A protein surface rich in long, polar side chains is hard to grip: water already satisfies these groups, and a binder must repay the cost of displacing it. The site considered here, on a PIN domain-containing protein from Bacillota, mixes such residues with nonpolar ones. All structures and binding effects described below come from computation rather than experiment.

The target sequence is MSGVLLDTNIAVDFLRSQRKSRPKNEKAVFDQQSAVTLIEQLIQDDRDILFSVVTLKELLQYPYISCEEEERINKILPMFSTVLPLDERIGRIAALYSRESAEYREKHIEDCYIAATAAAYRLPLYTKNPKDFEYVKDPSLNIVVPYDYRRANGI

The starting design, a helical minibinder of 78 residues, is MDLKKILEFFKNPDKYNRKQLKEVIKELNILKEELEKRLGPKIKEISSYLINYFFIEVVDEGKKEVTIDEIVEWVKKQ

Modelled complex:
């Protein structure tokens, strides 16, 4: 499989880069530019860019999301990516992860399903926050941090 | 760099498939490099934001063509 599964936090950075509002600080500038660069590079390298349907839920769940923002999300994501559904195979993997961690049973359900999706498709999981997945006891899951403001700026 | 191709993409982004998007990204990357030469390293940190915003505005205004000098002048005003 030549694709990558992107975590929600990378999608957020990318979508923010497509808004009219200016980034609020240097970290936001770095993160938004890095997300764009990452996505463009993956496209140029013919890598499939994949998101879990759980990411779509997380992007759209804000109670006061405007019709304009929802339309923008629905317009932009299909341009470069495919949203992967949840299925029985993913559910069985998520159950295994949840058996090993109360955090995944009770609090971090979205992260659990995102990790299970990456495992089911044998995809590297790209995230800004690898500690969201620290409770996964699956050595085959490849967690990649594709950009990090603190590392890039020697902090 | 083909600014007309980029402009046409921003007019109808929903109609581009993955292969067509690769062509537009090649042109966007050439544009980014040219803007870096003219505007210096500051553009590296915000270039995607500025490029996208510029093209969205000119499409909304109904412009049929844009030049690199217009982009540079617009960016300087931001």
């Amino acid at each position: 499989m030549s694709g990558v599964l992107l975590d929600t936090n990378i999608a957020v950075d990318f979508l923010r880069s497509q808004r009219k509002s200016r980034p609020k600080n240097e970290k936001a500038v770095f993160d938004q530019q890095s997300a764009v660069t990452l996505i463009e590079q993956l496209i140029q390298d013919d890598r499939d860019i994949l998101f879990s349907v759980v990411t779509l839920k997380e992007l759209l769940q804000y109670p006061y999301i405007s019709c304009e923002e929802e339309e923008r999300i629905n317009k932009i994501l299909p341009m470069f990516s495919t949203v992967l559904p949840l299925d029985e195979r993913i559910g069985r993997i998520a159950a295994l992860y949840s058996r090993e961690s109360a955090e995944y049973r009770e609090k971090h359900i979205e992260d659990c399903y995102i990790a299970a999706t990456a495992a089911a498709y044998r995809l590297p999981l790209y995230t800004k926050n690898p500690k969201d997945f620290e409770y996964v006891k699956d050595p085959s899951l490849n967690i990649v941090v594709p950009y990090d403001y603190r590392r890039a700026n020697g902090i | 760099m083909d600014l007309k191709k980029i402009l046409e993409f921003f007019k109808n982004p929903d109609k581009y498939n993955r292969k067509q998007l690769k062509e537009v990204i090649k042109e966007l990357n050439i544009l980014k490099e040219e803007l870096e030469k003219r505007l210096g390293p500051k553009i590296k940190e915000i270039s995607s934001y500025l490029i996208n915003y510029f093209f969205i505005e000119v499409v909304d205004e109904g412009k049929k063509e844009v030049t690199i000098d217009e982009i540079v002048e617009w960016v300087k005003k931001q």

Each mutant is compared with the parent sequence, meaning the best design so far.

The first mutant carries R18Y in binder helix 2. The parent has no reliable placement on the target, so the partners of Arg18 are unknown. The swap is predicted to weaken binding. It trades a flexible cation for an aromatic ring, but the mutant's placement is also uncertain, and no contact explains the loss.

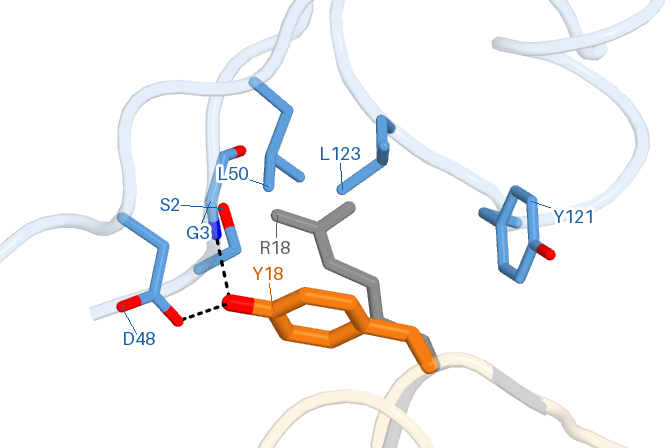
R18Y near target Asp48, Tyr121 and Leu123, with the old binder laid onto the new pose, the old side chain gray, the new one orange and target residues blue. Dashes in these pictures mark polar contacts in a single prediction; the text follows the consensus of the predictions, so the two can differ.

K26Y replaces another cation in helix 2, again without known partners. This change is computed to be unfavorable, and the complex remains poorly defined.

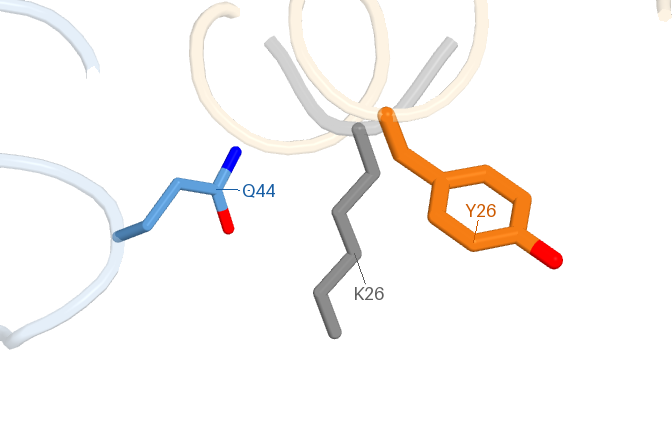
K26Y beside target Gln44.

The next mutant pairs R18K with E45K, a charge reversal in helix 3; neither old residue has assignable contacts. Predicted binding weakens. With no trustworthy structure, the cost cannot be traced to either swap.

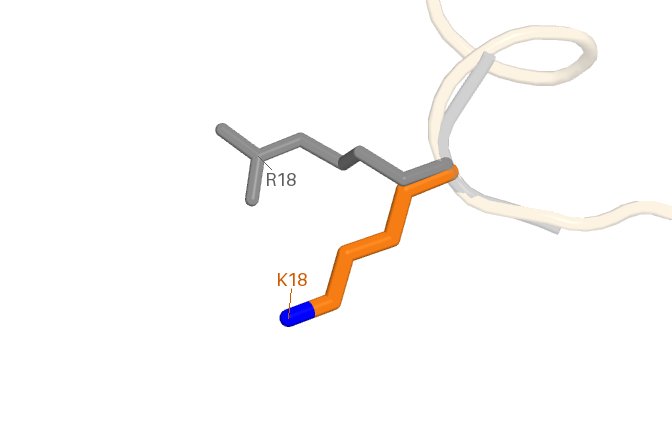
R18K in an overlay, with no target residue close enough to draw.

R18W and K26Y together put aromatic rings at the same two helix 2 positions tried singly. The pair is predicted to weaken binding and yields no settled placement. Simply adding aromatic surface here appears not to help.

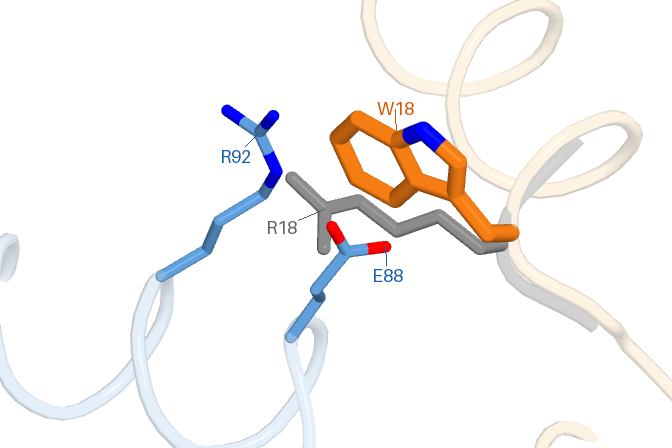
R18W in an overlay, near target Glu88 and Arg92.

K32L removes a positive charge from helix 2, while N52D adds a negative one to helix 3, both at positions with undefined partners. Computed binding is essentially unchanged. The docking stays uncertain, and the parent sequence is kept.

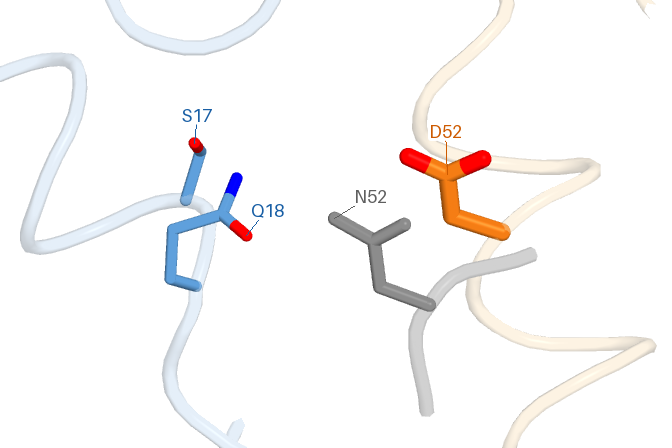
N52D near target Ser17 and Gln18.

Another mutant combines I25Y and N29Y in helix 2 with Y49L in helix 3, still without dependable contacts for the old residues. The combination is computed to be unfavorable, and its structure is too doubtful to show why.

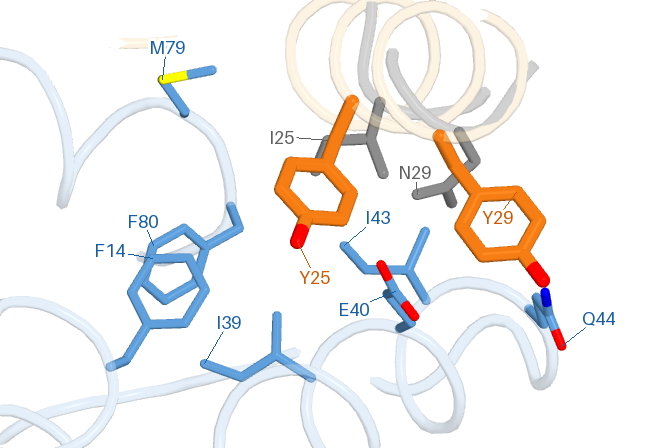
I25Y and N29Y in an overlay, with target Glu40, Ile43, Gln44, Met79 and Phe80.

Y49L is then made alone, replacing a tyrosine of unknown contacts. It is predicted to strengthen binding greatly, and this mutant becomes the parent sequence. The binder now takes a definite position, with Leu49 just grazing target Arg22. So light a contact hardly explains the gain; perhaps the smaller side chain lets helix 3 settle where tyrosine cannot. The comparison also shows that I25Y and N29Y, taken together, mask a useful swap.

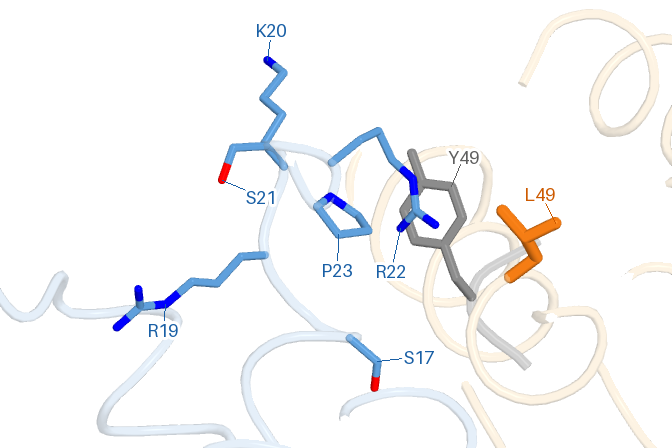
Y49L beside target Ser17 and the loop from Arg19 to Pro23.

M1E, at the binder's amino terminus, and I71V, in helix 4, alter residues with no persistent target contact. The pair is predicted to weaken binding. Neither new residue engages the target, yet the binder shifts: its Ser48 gains a hydrogen bond to target Glu40, while its Ser47 loses a backbone hydrogen bond to target Gln33. How these remote swaps cause the shift is unclear.

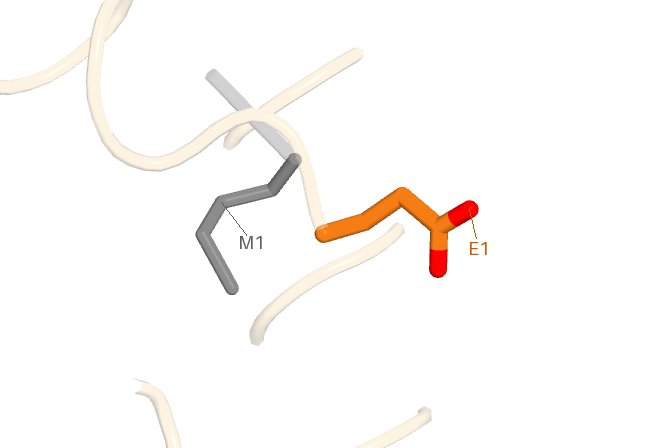
M1E, with no target residue near enough to show.

K44L, E45F and S48N all fall in helix 3. In the parent, Lys44 brushes target Gln33, Glu45 forms a salt bridge with target Arg22 and rests on Val29, and Ser48 lies against target Gln32 with a backbone hydrogen bond to Gln33. The result is computed to be strongly unfavorable. Leu44 has no steady partner, Phe45 only skims target Gln33, and Asn48 hydrogen-bonds to target Glu40. The binder moves, and its Lys32 loses a salt bridge to that glutamate. Lost charge pairing may contribute, though no single swap can be blamed.

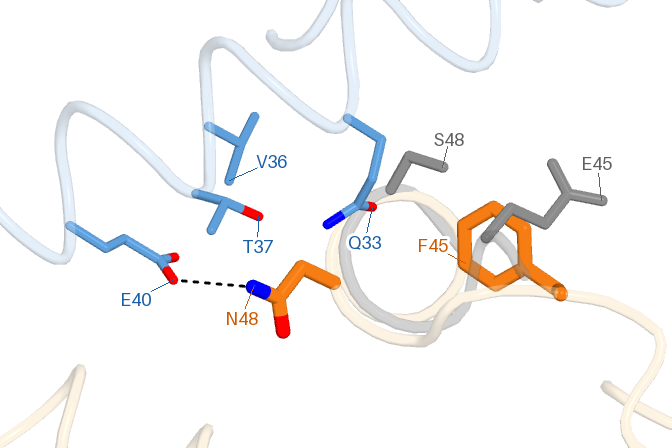
S48N and E45F in an overlay, with target Gln33, Val36, Thr37 and Glu40.

S47A and Y53Q in helix 3 come next, along with I71V. Binder Ser47 hydrogen-bonds to target Gln33 and touches Val36, whereas binder Tyr53 and Ile71 have no lasting contacts. This mutant is predicted to strengthen binding, and all three swaps are carried forward. Ala47 keeps the backbone hydrogen bond to Gln33, and Gln53 hydrogen-bonds to target Arg22 and the backbone of Ser21. Binder Ile46, Ser48 and Leu49 now meet target Val29, Val36 and Ser17, respectively. A flexible amide plausibly suits the polar loop better than a rigid ring, but its contribution is not isolated.

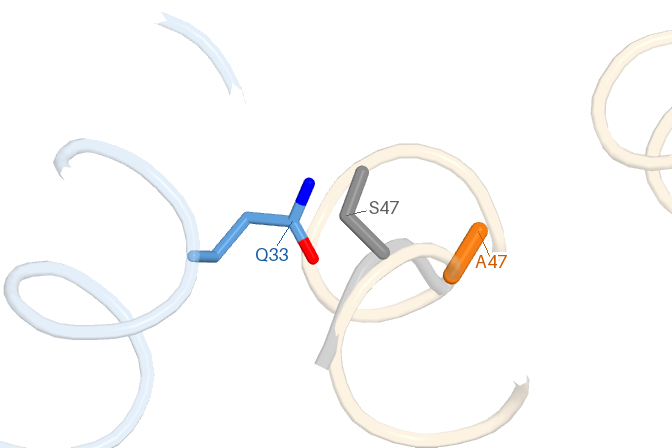
S47A in an overlay, beside target Gln33.

Farther along helix 3, V58A trims a residue with no regular target partner, and D60E lengthens one that forms a salt bridge with target Lys20. The pair is computed to be favorable and enters the parent sequence. Glu60 retains the bridge, Ala58 stays out of contact, and binder Gln53 loses its bond to target Ser21. The longer acid may reach the lysine with less strain, and both new residues generally favor helices more than the old ones, so either swap could matter.

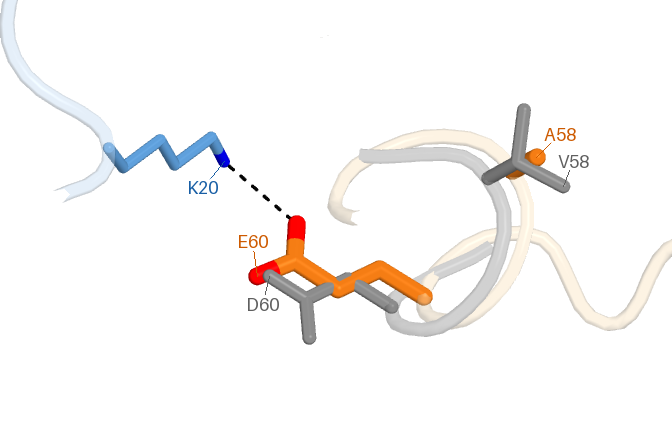
D60E and V58A, with target Lys20.

K5L in helix 1 and K42E in helix 3 replace lysines that do not engage the target, while the accompanying I56L changes a residue that grazes target Gln18, Arg19 and Lys20. Predicted binding stays about the same, and the swaps are not kept. Leu56 lies against Lys20, and binder Gln53 regains its bond to Ser21, a reminder that added contacts need not bring a net gain.

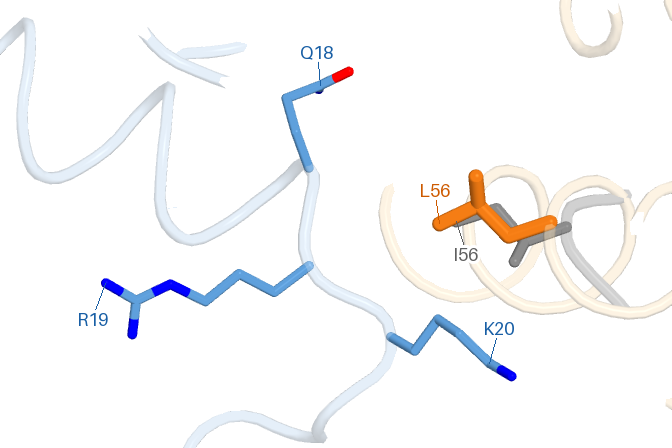
I56L near target Gln18, Arg19 and Lys20.

I46L and L49Q change nonpolar residues of helix 3. Ile46 rests on target Val29, and Leu49 now nestles among target Ser17, Pro23, Val29 and Gln32. Together the swaps are predicted to weaken binding sharply. Leu46 still meets Val29, but Gln49 retains only Pro23, and binder Asn52 loses its hydrogen bond to the backbone of target Ser17. L49Q is the likelier cause, since an amide is costly to bury without polar partners, although it is not tested alone.

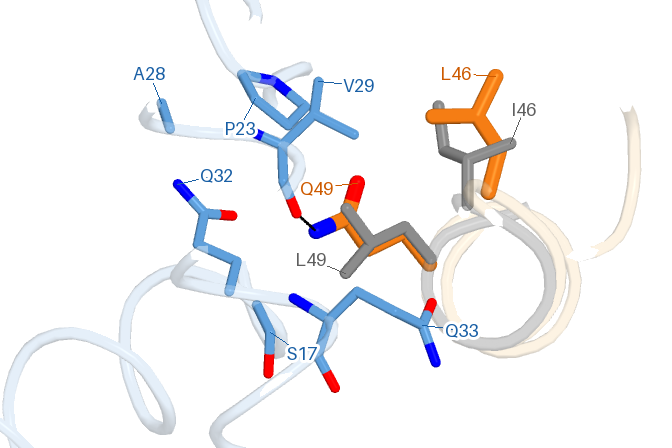
L49Q and I46L among target Ser17, Pro23, Val29 and Gln32.

I25Q and E45Q each introduce glutamine. Binder Ile25 lies against target Glu40, Ile43 and Gln44, while Glu45 now only skims target Val29 and Gln33. The computed effect is unfavorable. Gln45 remains marginal, and Gln25 keeps its neighbors and hydrogen-bonds to Gln44, but binder Leu21 loses contact with target Ile43. The new bond probably fails to repay the poorer nonpolar cover over that isoleucine.

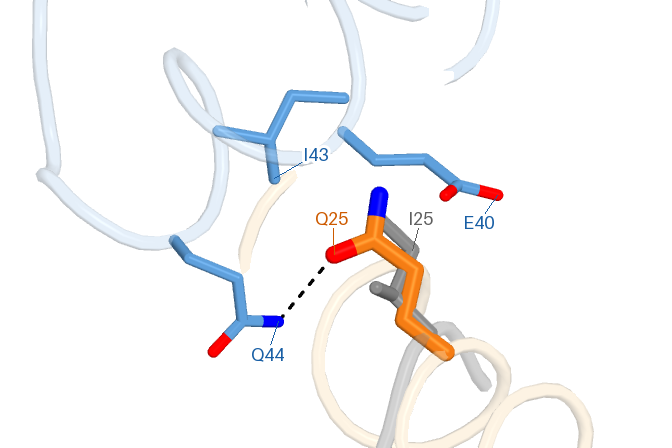
I25Q with target Glu40, Ile43 and Gln44.

N52H replaces the helix 3 asparagine that bonds to the backbone of target Ser17. Binding is predicted to be little changed, so the parent stands. His52 instead hydrogen-bonds to target Gln18 and Glu40 and touches Val36, while a backbone bond to target Gln33 passes from binder Ala47 to Leu49. The exchanges seem to balance.

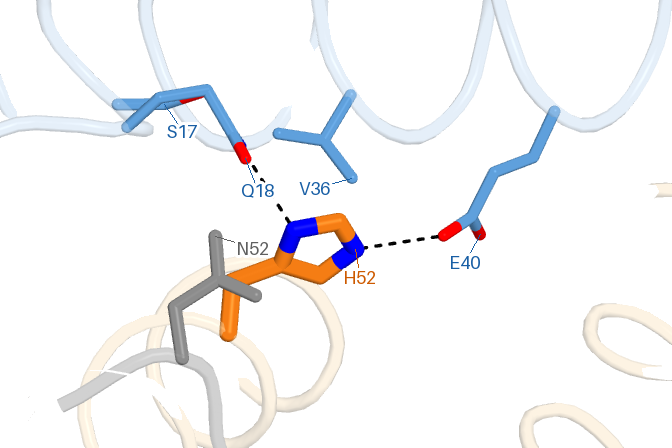
N52H among target Ser17, Gln18, Val36 and Glu40.

D14N neutralizes a binder loop residue in glancing contact with target Lys75 and Met79. The swap is computed to be roughly neutral and is not adopted. Asn14 touches the same residues just as lightly, suggesting that charge matters little at this edge.

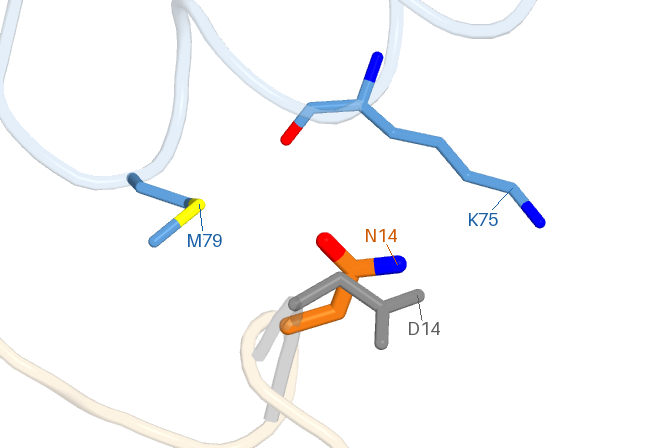
D14N near target Lys75 and Met79.

L50E puts an acid in helix 3, where leucine lightly touches target Arg22. It is predicted to weaken binding. Glu50 does form a salt bridge with Arg22, and backbone hydrogen bonds appear elsewhere, but binder Ile46 leaves target Val29. An exposed ion pair may be worth less than the nonpolar contact lost.

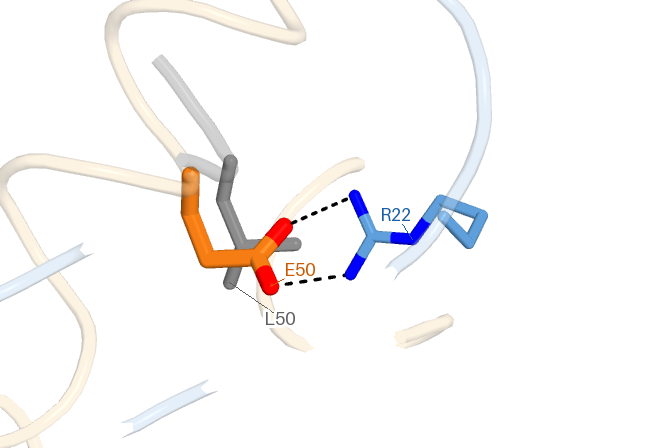
L50E beside target Arg22.

The best design overall therefore carries S47A, Y49L, Y53Q, V58A, D60E and I71V. It has a well-defined modelled interface and is predicted to bind far more strongly than the starting design.

Its sequence is MDLKKILEFFKNPDKYNRKQLKEVIKELNILKEELEKRLGPKIKEIASLLINQFFIEAVEEGKKEVTIDEVVEWVKKQ

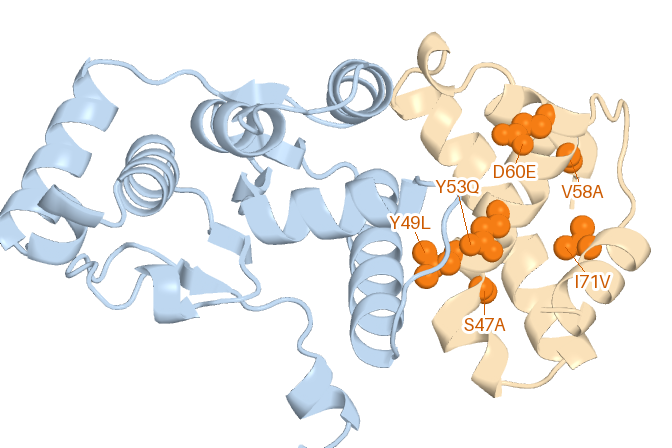
The final complex, with the target pale blue, the binder pale orange and side chains that differ from the start as orange spheres.

The predictions favor a binder that covers two nonpolar patches with aliphatic side chains. In helix 3, leucine at position 49 has the clearest support, fitting between target Pro23 and Val29 with binder Ile46 alongside. In helix 2, Leu21 and Ile25 cover target Ile43, while binder Phe9 and Pro13 meet target Met79. Arginine is favored at binder position 18, where it lies against target Ile43 and Phe80 and bonds to the backbones of Arg47 and Phe80.

Around these patches, the favored residues are polar or small. Binder Gln53 and Glu60 engage the target loop bearing Lys20 and Arg22, binder Ala47 and Ser48 sit against target Gln33, and binder Lys22 and Lys32 pair with target Asp46 and Glu40, respectively. Binder positions 14, 52 and 56 appear to tolerate the changes tried. The predictions argue against aromatic rings at 18, tyrosine at 26 or 49, and glutamate at 50. Less directly, they disfavor glutamine at 25 or 49, and they caution against gaining a polar bond at the expense of nonpolar packing.